# Reshaping a nanobody against a DUF503 domain-containing protein

The site on this DUF503 domain-containing protein poses a mixed chemical problem. An acidic helix, a loop and the edge of a strand lie side by side, presenting charges, backbone groups and hydrophobic side chains together. A binder that covers them displaces water and must compensate any polar groups it buries.

All structures and effects described here are a model's predictions, plausible but unverified by experiment.

Target sequence: MSDALRKLLRESAQAPAINPHIGVLTLHFQLYACDDLKAKRKVFAPLKTIWGKEPDLAVAETDHQDILDCATWTVVALGSSSQQISQRLDQVEKAINERIDAAILDVDRQLL

Starting nanobody: EVQLVESGGGLVQAGGSLRLSCVASGITLSIYQVAWYRQPPGNERDWVATIKRDKTFYADSVKGRFTVSRDNAKNTLYLQMNSLEPEDTATYYCWDYEHRIWGQGTLVTVSS

The two are predicted to dock like this:
């Protein structure tokens, strides 16, 4: 977890009653066995290049970086309400599932 | 009423075959992603196979022996299991990604 995320959460907790909210979406992927980590990174590159560039999102690989047959990626969304974040993460999850050539086997979601 | 119901489990000798079915009622099976999982006795639930749109994915332990398929007219997901081994003994569950629901499971026991 990045220091930027930690700082953002502290600043959210200090805001007025109608304050920013944070949603965390963690995706657990199974992929075909890849020959090397370069091939694995190509499968997941769109996570950084598409969603990692959205101004309300932060995206990072958070586990299994050196394992060829699975991957764990986390998306953090910033919004003004829990409902807005939930709808945003629903749209993002669906778009990721359609674009990334790997199977999403499990999904964890938290609202902060 | 919305549910997934697995069937076709039973006792089979090693080397044998079984075909499992998962029938959805109250919903249409997800066109995006449906999957089979299994839970060996006393162990955690493991991924087995996934259909994602028109692509299929398999765990290494079942690749070449199991085939996942679907019949949209019957709203049914199938798992053809060939060359069964005692290690395949488990309760098999189907899972629908879009609706986030699990079936109740069907027990497969493979004897040596």
């Amino acid at each position: 977890m990045s220091d930027a995320l930690r700082k953002l959460l502290r600043e959210s907790a200090q805001a007025p009653a109608i304050n920013p909210h944070i949603g965390v979406l963690t995706l657990h992927f199974q992929l075909y066995a890849c020959d090397d980590l370069k091939a694995k990174r190509k499968v997941f590159a769109p996570l950084k290049t598409i969603w990692g560039k959205e101004p309300d999102l932060a995206v990072a690989e958070t586990d299994h970086q050196d394992i060829l047959d699975c991957a764990t990626w986390t998306v953090v969304a910033l919004g003004s309400s829990s409902q807005q974040i939930s709808q945003r993460l629903d749209q993002v999850e669906k778009a990721i599932n359609e674009r990334i050539d790997a199977a999403i086997l499990d999904v964890d979601r938290q609202l902060l | 009423e919305v549910q997934l119901v697995e069937s076709g489990g039973g006792l089979v000798q090693a080397g044998g075959s079984l075909r499992l079915s998962c029938v959805a009622s109250g919903i249409t099976l997800s066109i995006y992603q449906v999957a089979w999982y299994r839970q060996p006795p006393g162990n955690e639930r493991d991924w087995v196979a996934t259909i994602k749109r028109d692509k299929t994915f398999y765990a290494d332990s079942v690749k070449g022996r199991f085939t996942v398929s679907r019949d949209n007219a019957k709203n049914t997901l199938y798992l053809q299991m060939n060359s069964l081994e005692p290690e395949d003994t488990a309760t098999y569950y189907c899972w629908d990604y879009e609706h986030r629901i699990w079936g109740q499971g069907t027990l497969v026991t493979v004897s040596s």

Residues are numbered sequentially along each chain, not by an antibody scheme. Every swap is in the binder, and each variant is compared with the baseline, the best design so far.

## F57→S

Q: Binder F57, in CDR2, rests against target Y32 and A103. Does F57→S improve binding?

A: No, it is a predicted regression. The model cannot place this variant reliably, probably because small, polar serine leaves uncovered the surface that the ring buried.

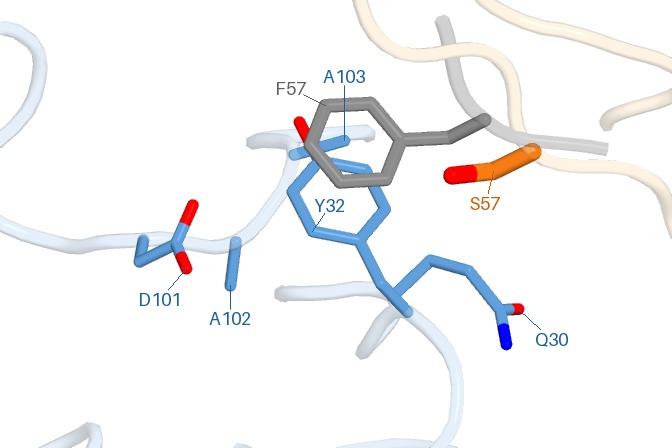
F57→S near target Y32 and A103, with the old side chain gray, the new one orange and target residues blue. Here and below, any dashes link polar atoms that lie close in one sampled model; the text goes by what most predictions agree on, which may be fewer bonds.

## T56→D and R100→A

Q: Binder T56, in CDR2, only grazes target Y32. Binder R100, in CDR3, forms a salt bridge with target E93 but sits near the like-charged target R109. Could T56→D with R100→A cost the binder some grip?

A: No, the predicted grip stays about the same, and the baseline stands. D56 still grazes target Y32, while A100 makes no lasting contact. Binder F57 reaches target L31, and binder R53 loses its salt bridge to target E98. Removing the arginine may shed attraction and repulsion in similar measure.

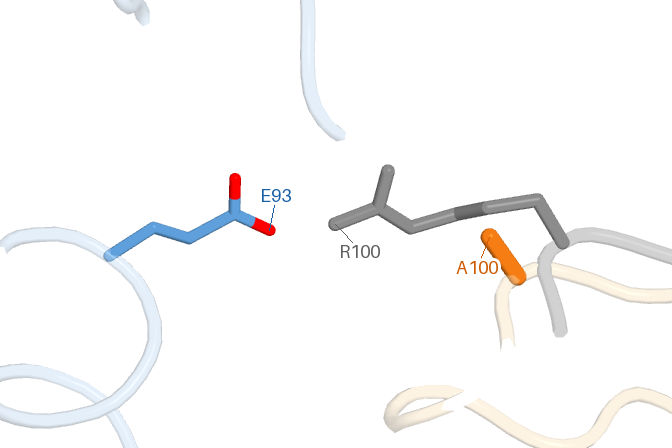
R100→A beside target E93.

## Q33→V

Q: Binder Q33, in CDR1, lies against target I104 and hydrogen-bonds to its backbone. What happens if we introduce Q33→V?

A: Predicted binding decreases, and the binder's position becomes uncertain. Valine is shorter and has no side-chain amide, so the likely cost is the bond to the strand edge.

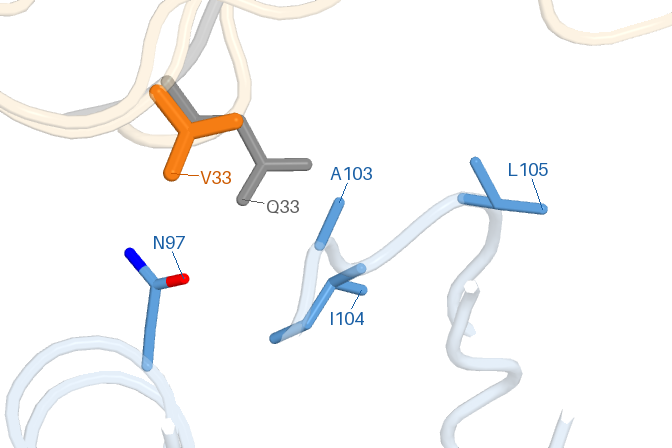
Q33→V near target A103, I104 and L105.

## Q33→R and Y97→A

Q: Binder Q33 holds target I104, while binder Y97, in CDR3, hydrogen-bonds to target E93 and touches E93, N97 and I104. What is the verdict on Q33→R with Y97→A?

A: Unfavorable: weaker predicted binding, with no dependable arrangement. Arginine may be too long for the backbone bond, and alanine gives up most of the ring's surface. Either could be responsible.

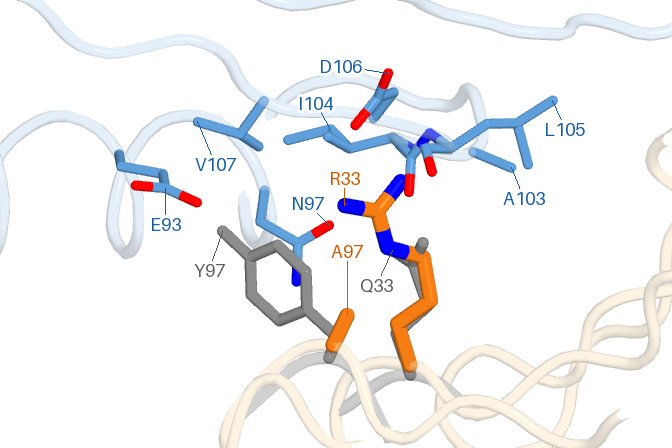
Q33→R and Y97→A laid onto the baseline's pose, near target E93, N97 and I104.

## K52→I

Q: Binder K52, in CDR2, hydrogen-bonds to the backbone of target N97, I100 and A102, and also bonds to and leans on the N97 side chain. Would K52→I make the binder better?

A: Probably not; it looks worse, and the model settles on no pose. Lysine's ammonium group suits a cluster of backbone carbonyls at a helix end, whereas isoleucine has nothing to donate to them.

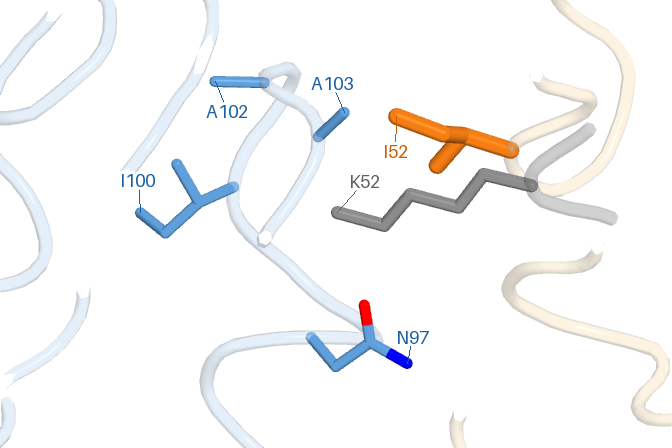
K52→I near target N97, I100 and A102.

## K52→R and Y97→N

Q: Binder K52 and Y97 both touch target N97, and Y97 also reaches target E93 and I104. Is the variant with K52→R and Y97→N a poorer binder than the baseline?

A: Yes, it is predicted to be poorer, and its docking is unresolved. Arginine keeps the charge, but its broad, flat tip may not fit where lysine's does. Asparagine's smaller, polar surface could equally explain the result.

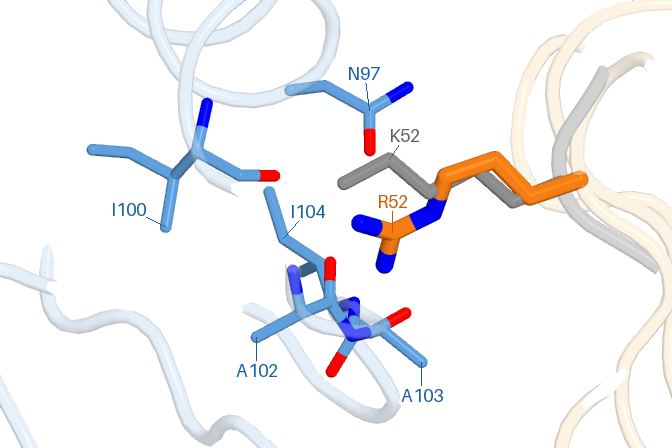
K52→R laid onto the baseline's pose, near target N97, I100 and A102.

## K52→E and F57→L

Q: Binder K52 bonds to the target backbone, and binder F57 covers target Y32 and A103. Does K52→E with F57→L represent an improvement?

A: No, the model predicts a regression and finds no trustworthy complex. Glutamate would face carbonyl oxygens with a negative charge, and leucine lacks the ring's broad face. Their effects cannot be separated.

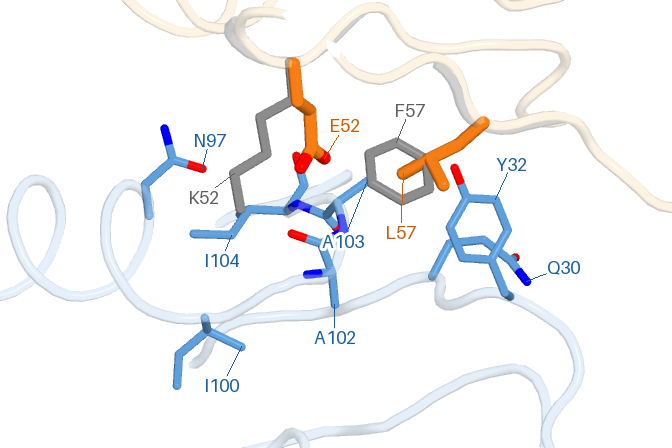
K52→E and F57→L laid onto the baseline's pose, near target Y32, N97, I100 and A103.

## Y32→E and Q33→L

Q: In CDR1, binder Y32 leans on target E98, and binder Q33 bonds to target I104. Could Y32→E with Q33→L cost some grip?

A: Yes, the predicted grip loosens, leaving the pose in doubt. Plausibly the new glutamate repels target E98, leucine forfeits the backbone bond, or both.

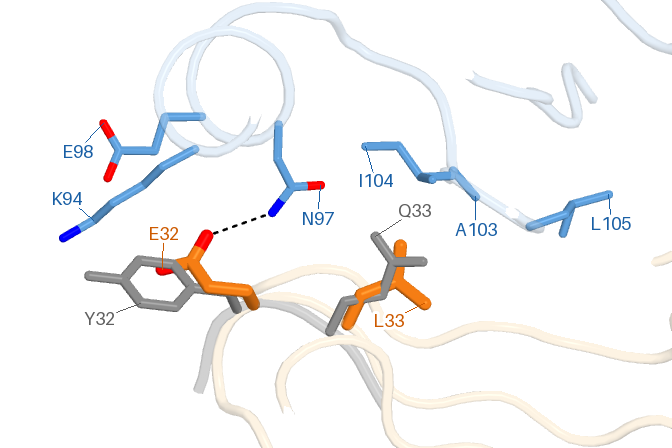
Y32→E and Q33→L near target E98 and I104.

## Y97→E

Q: Binder Y97 spans target E93, N97 and I104. What happens with Y97→E alone?

A: Binding is expected to decrease, and no clear placement emerges. A carboxylate seems ill suited to a spot between acidic E93 and hydrophobic I104 on the target.

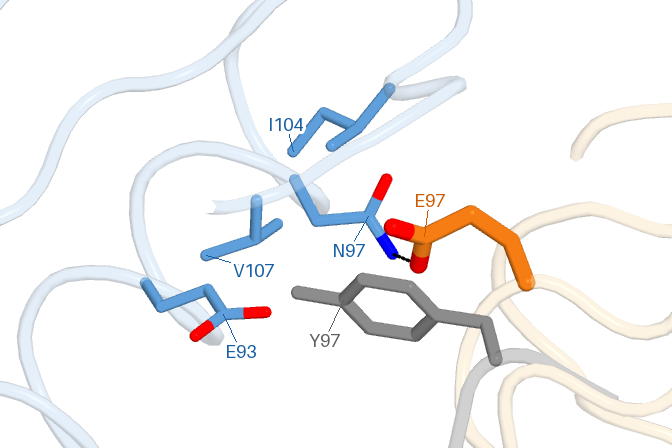
Y97→E near target E93, N97, I104 and V107.

## Y32→W

Q: Binder Y32 rests its ring on target E98. What is the verdict on Y32→W?

A: Favorable: stronger predicted binding, so this variant becomes the baseline. W32 rests on the same glutamate, perhaps covering more of it. Binder R100 is no longer close to target R109, but binder R53 loses its salt bridge to target E98, and binder Y97 stops lying against target E93 while keeping the hydrogen bond. These mixed changes do not clearly explain the gain.

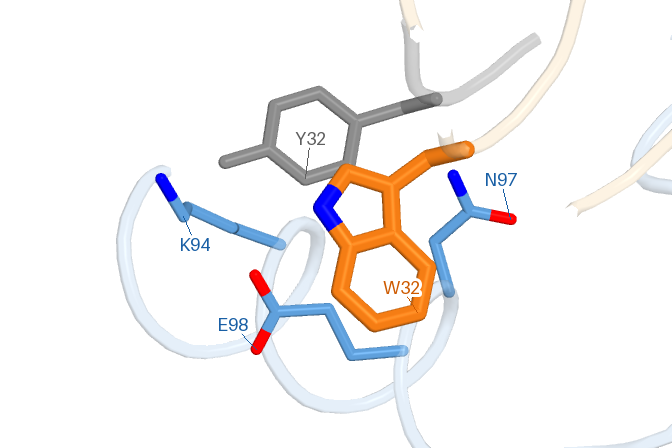
Y32→W near target K94, N97 and E98.

## K52→T and Y97→N

Q: Binder K52 retains its backbone bonds, and binder Y97 now lies on target I104 and V107 while bonding to E93. Would K52→T with Y97→N make the binder better?

A: Probably not; it looks far worse, with no credible docking. Threonine is likely too short to reach the carbonyls, and asparagine is a poor cover for hydrophobic side chains.

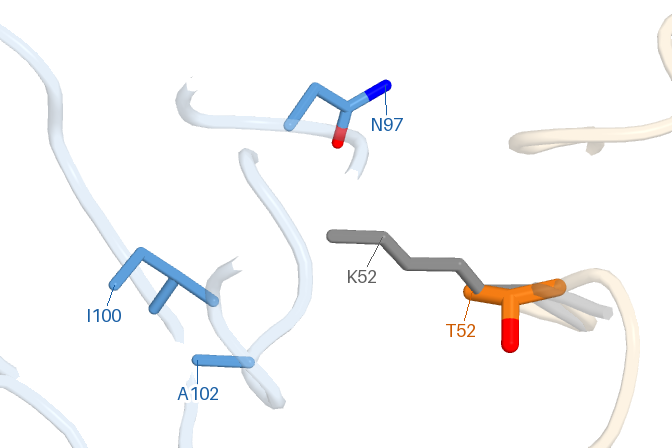
K52→T laid onto the baseline's pose, near target N97, I100 and A102.

## W32→Y and Y97→A

Q: Binder W32 touches target E98, and binder Y97 contacts target E93, I104 and V107. Is the variant with W32→Y and Y97→A poorer than the baseline?

A: Yes, far poorer by prediction, and the model cannot seat it firmly. The starting design docked with tyrosine at 32, so the lost pose points to alanine leaving a gap over target I104, though undoing the tryptophan may add to the drop.

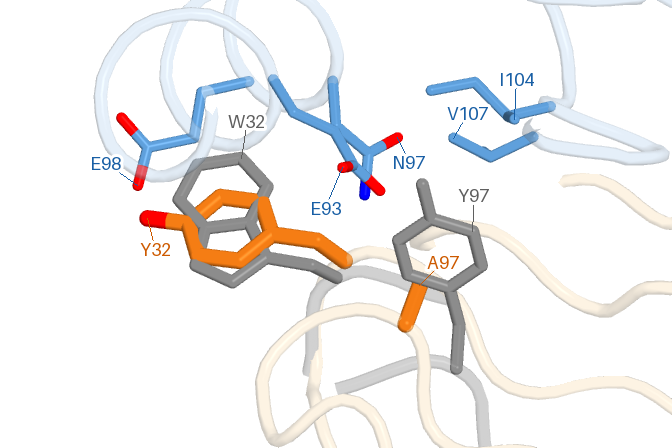
W32→Y and Y97→A near target E93, E98, I104 and V107.

## T50→V and Y97→L

Q: Binder T50, in CDR2, sits against target A103, and binder Y97 bonds to target E93 while covering I104 and V107. Does T50→V with Y97→L improve binding?

A: Yes, it is a large predicted improvement, and both swaps enter the baseline. V50 stays on target A103, and L97 nestles against target N97 and I104 without the bond to E93. Binder K52 adds contact with target A102, K55 with target Y32, and F57 with target Q30, though F57 leaves A102. Binder D60 is no longer near the like-charged target D69.

Valine replaces threonine's hydroxyl with a methyl, a sensible partner for alanine, and leucine may fit more snugly than tyrosine. Neither swap can take sole credit.

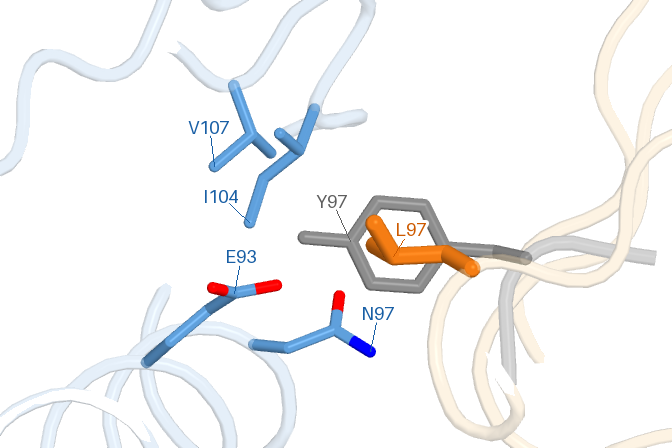
Y97→L near target E93, N97, I104 and V107.

## K52→P and F57→Y

Q: Binder K52 bonds to target N97, I100 and A102, and binder F57 now touches target Q30, L31, Y32 and A103. Could K52→P with F57→Y cost some grip?

A: Yes, the predicted grip loosens greatly, and the complex becomes ill defined. Proline donates no hydrogen bonds and may distort CDR2. That could suffice, so little is learned about the added hydroxyl at 57.

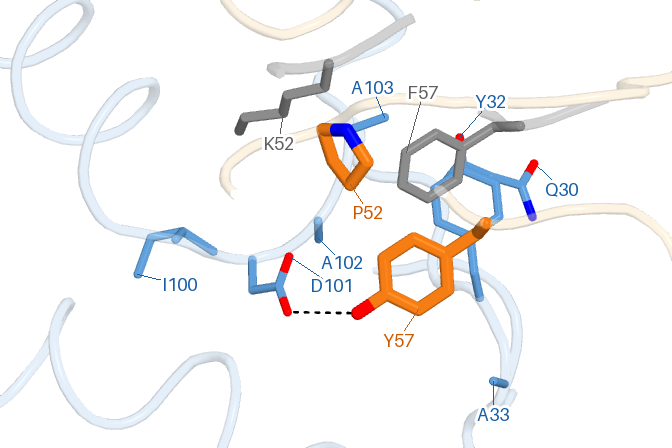
K52→P and F57→Y near target Y32, I100, A102 and A103.

## V50→A

Q: Binder V50 presses against target A103. What happens if we introduce V50→A?

A: Predicted binding decreases sharply. A50 hardly reaches target A103, and binder D60 is again near target D69. New contacts from binder K55 to target D101 and binder F57 to target A102 do not compensate. Position 50 apparently needs enough bulk to fill the space.

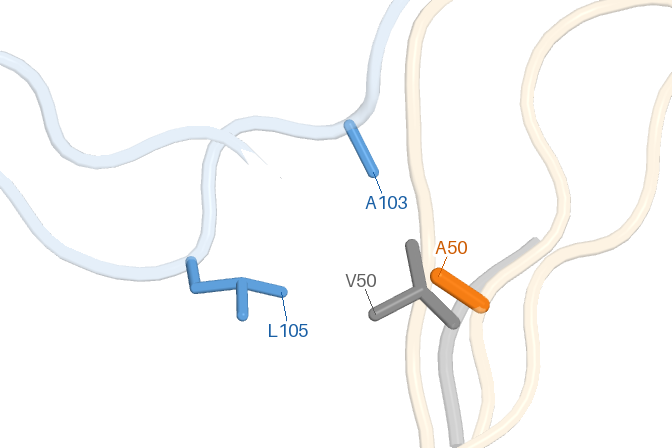
V50→A near target A103 and L105.

## W32→Y and T56→Q

Q: Binder W32 now both touches and hydrogen-bonds to target E98, while binder T56 skims target Y32. What is the verdict on W32→Y with T56→Q?

A: Favorable: stronger predicted binding, and both swaps are kept. Binder Y32 rests on target E98 without the hydrogen bond, Q56 only skims target Y32, and binder F57 gains target A102. These contacts offer no clear explanation. Tryptophan's earlier advantage may depend on its surroundings, or glutamine may outweigh its loss.

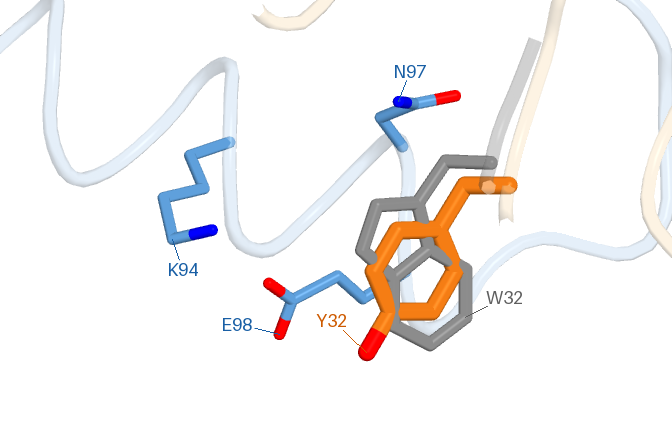
W32→Y near target K94, N97 and E98.

## What this target wants from a binder

The last variant is the best overall, with a confidently modelled interface and far better predicted binding than the start. It carries T50→V, T56→Q and Y97→L.

Final nanobody: EVQLVESGGGLVQAGGSLRLSCVASGITLSIYQVAWYRQPPGNERDWVAVIKRDKQFYADSVKGRFTVSRDNAKNTLYLQMNSLEPEDTATYYCWDLEHRIWGQGTLVTVSS

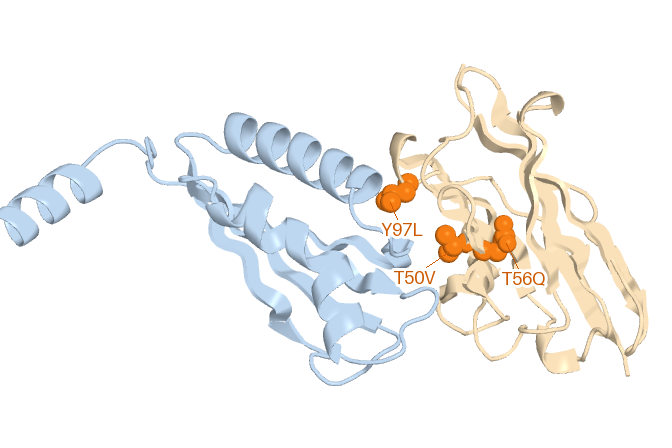
The final complex, with the target pale blue, the binder pale orange and side chains that differ from the start as orange spheres.

The predictions favor polar side chains that meet the target's backbone: binder K52 at target N97, I100 and A102, and binder Q33 at target I104. Around these they favor well-fitted hydrophobic groups: binder V50 on target A103, L97 on target N97 and I104, and F57 across target Q30, L31, Y32, A102 and A103. Either tyrosine or tryptophan at binder position 32 can cover target E98. Framework residues Y37 and W47 of the binder also meet target L105, but were never varied.

Binder positions 56 and 100 look more tolerant, and hydrogen bonds or salt bridges to target E93 appear dispensable. The predictions argue against replacing binder K52 or Q33, shrinking positions 50 or 57, or putting a tiny, short polar or acidic side chain at 97.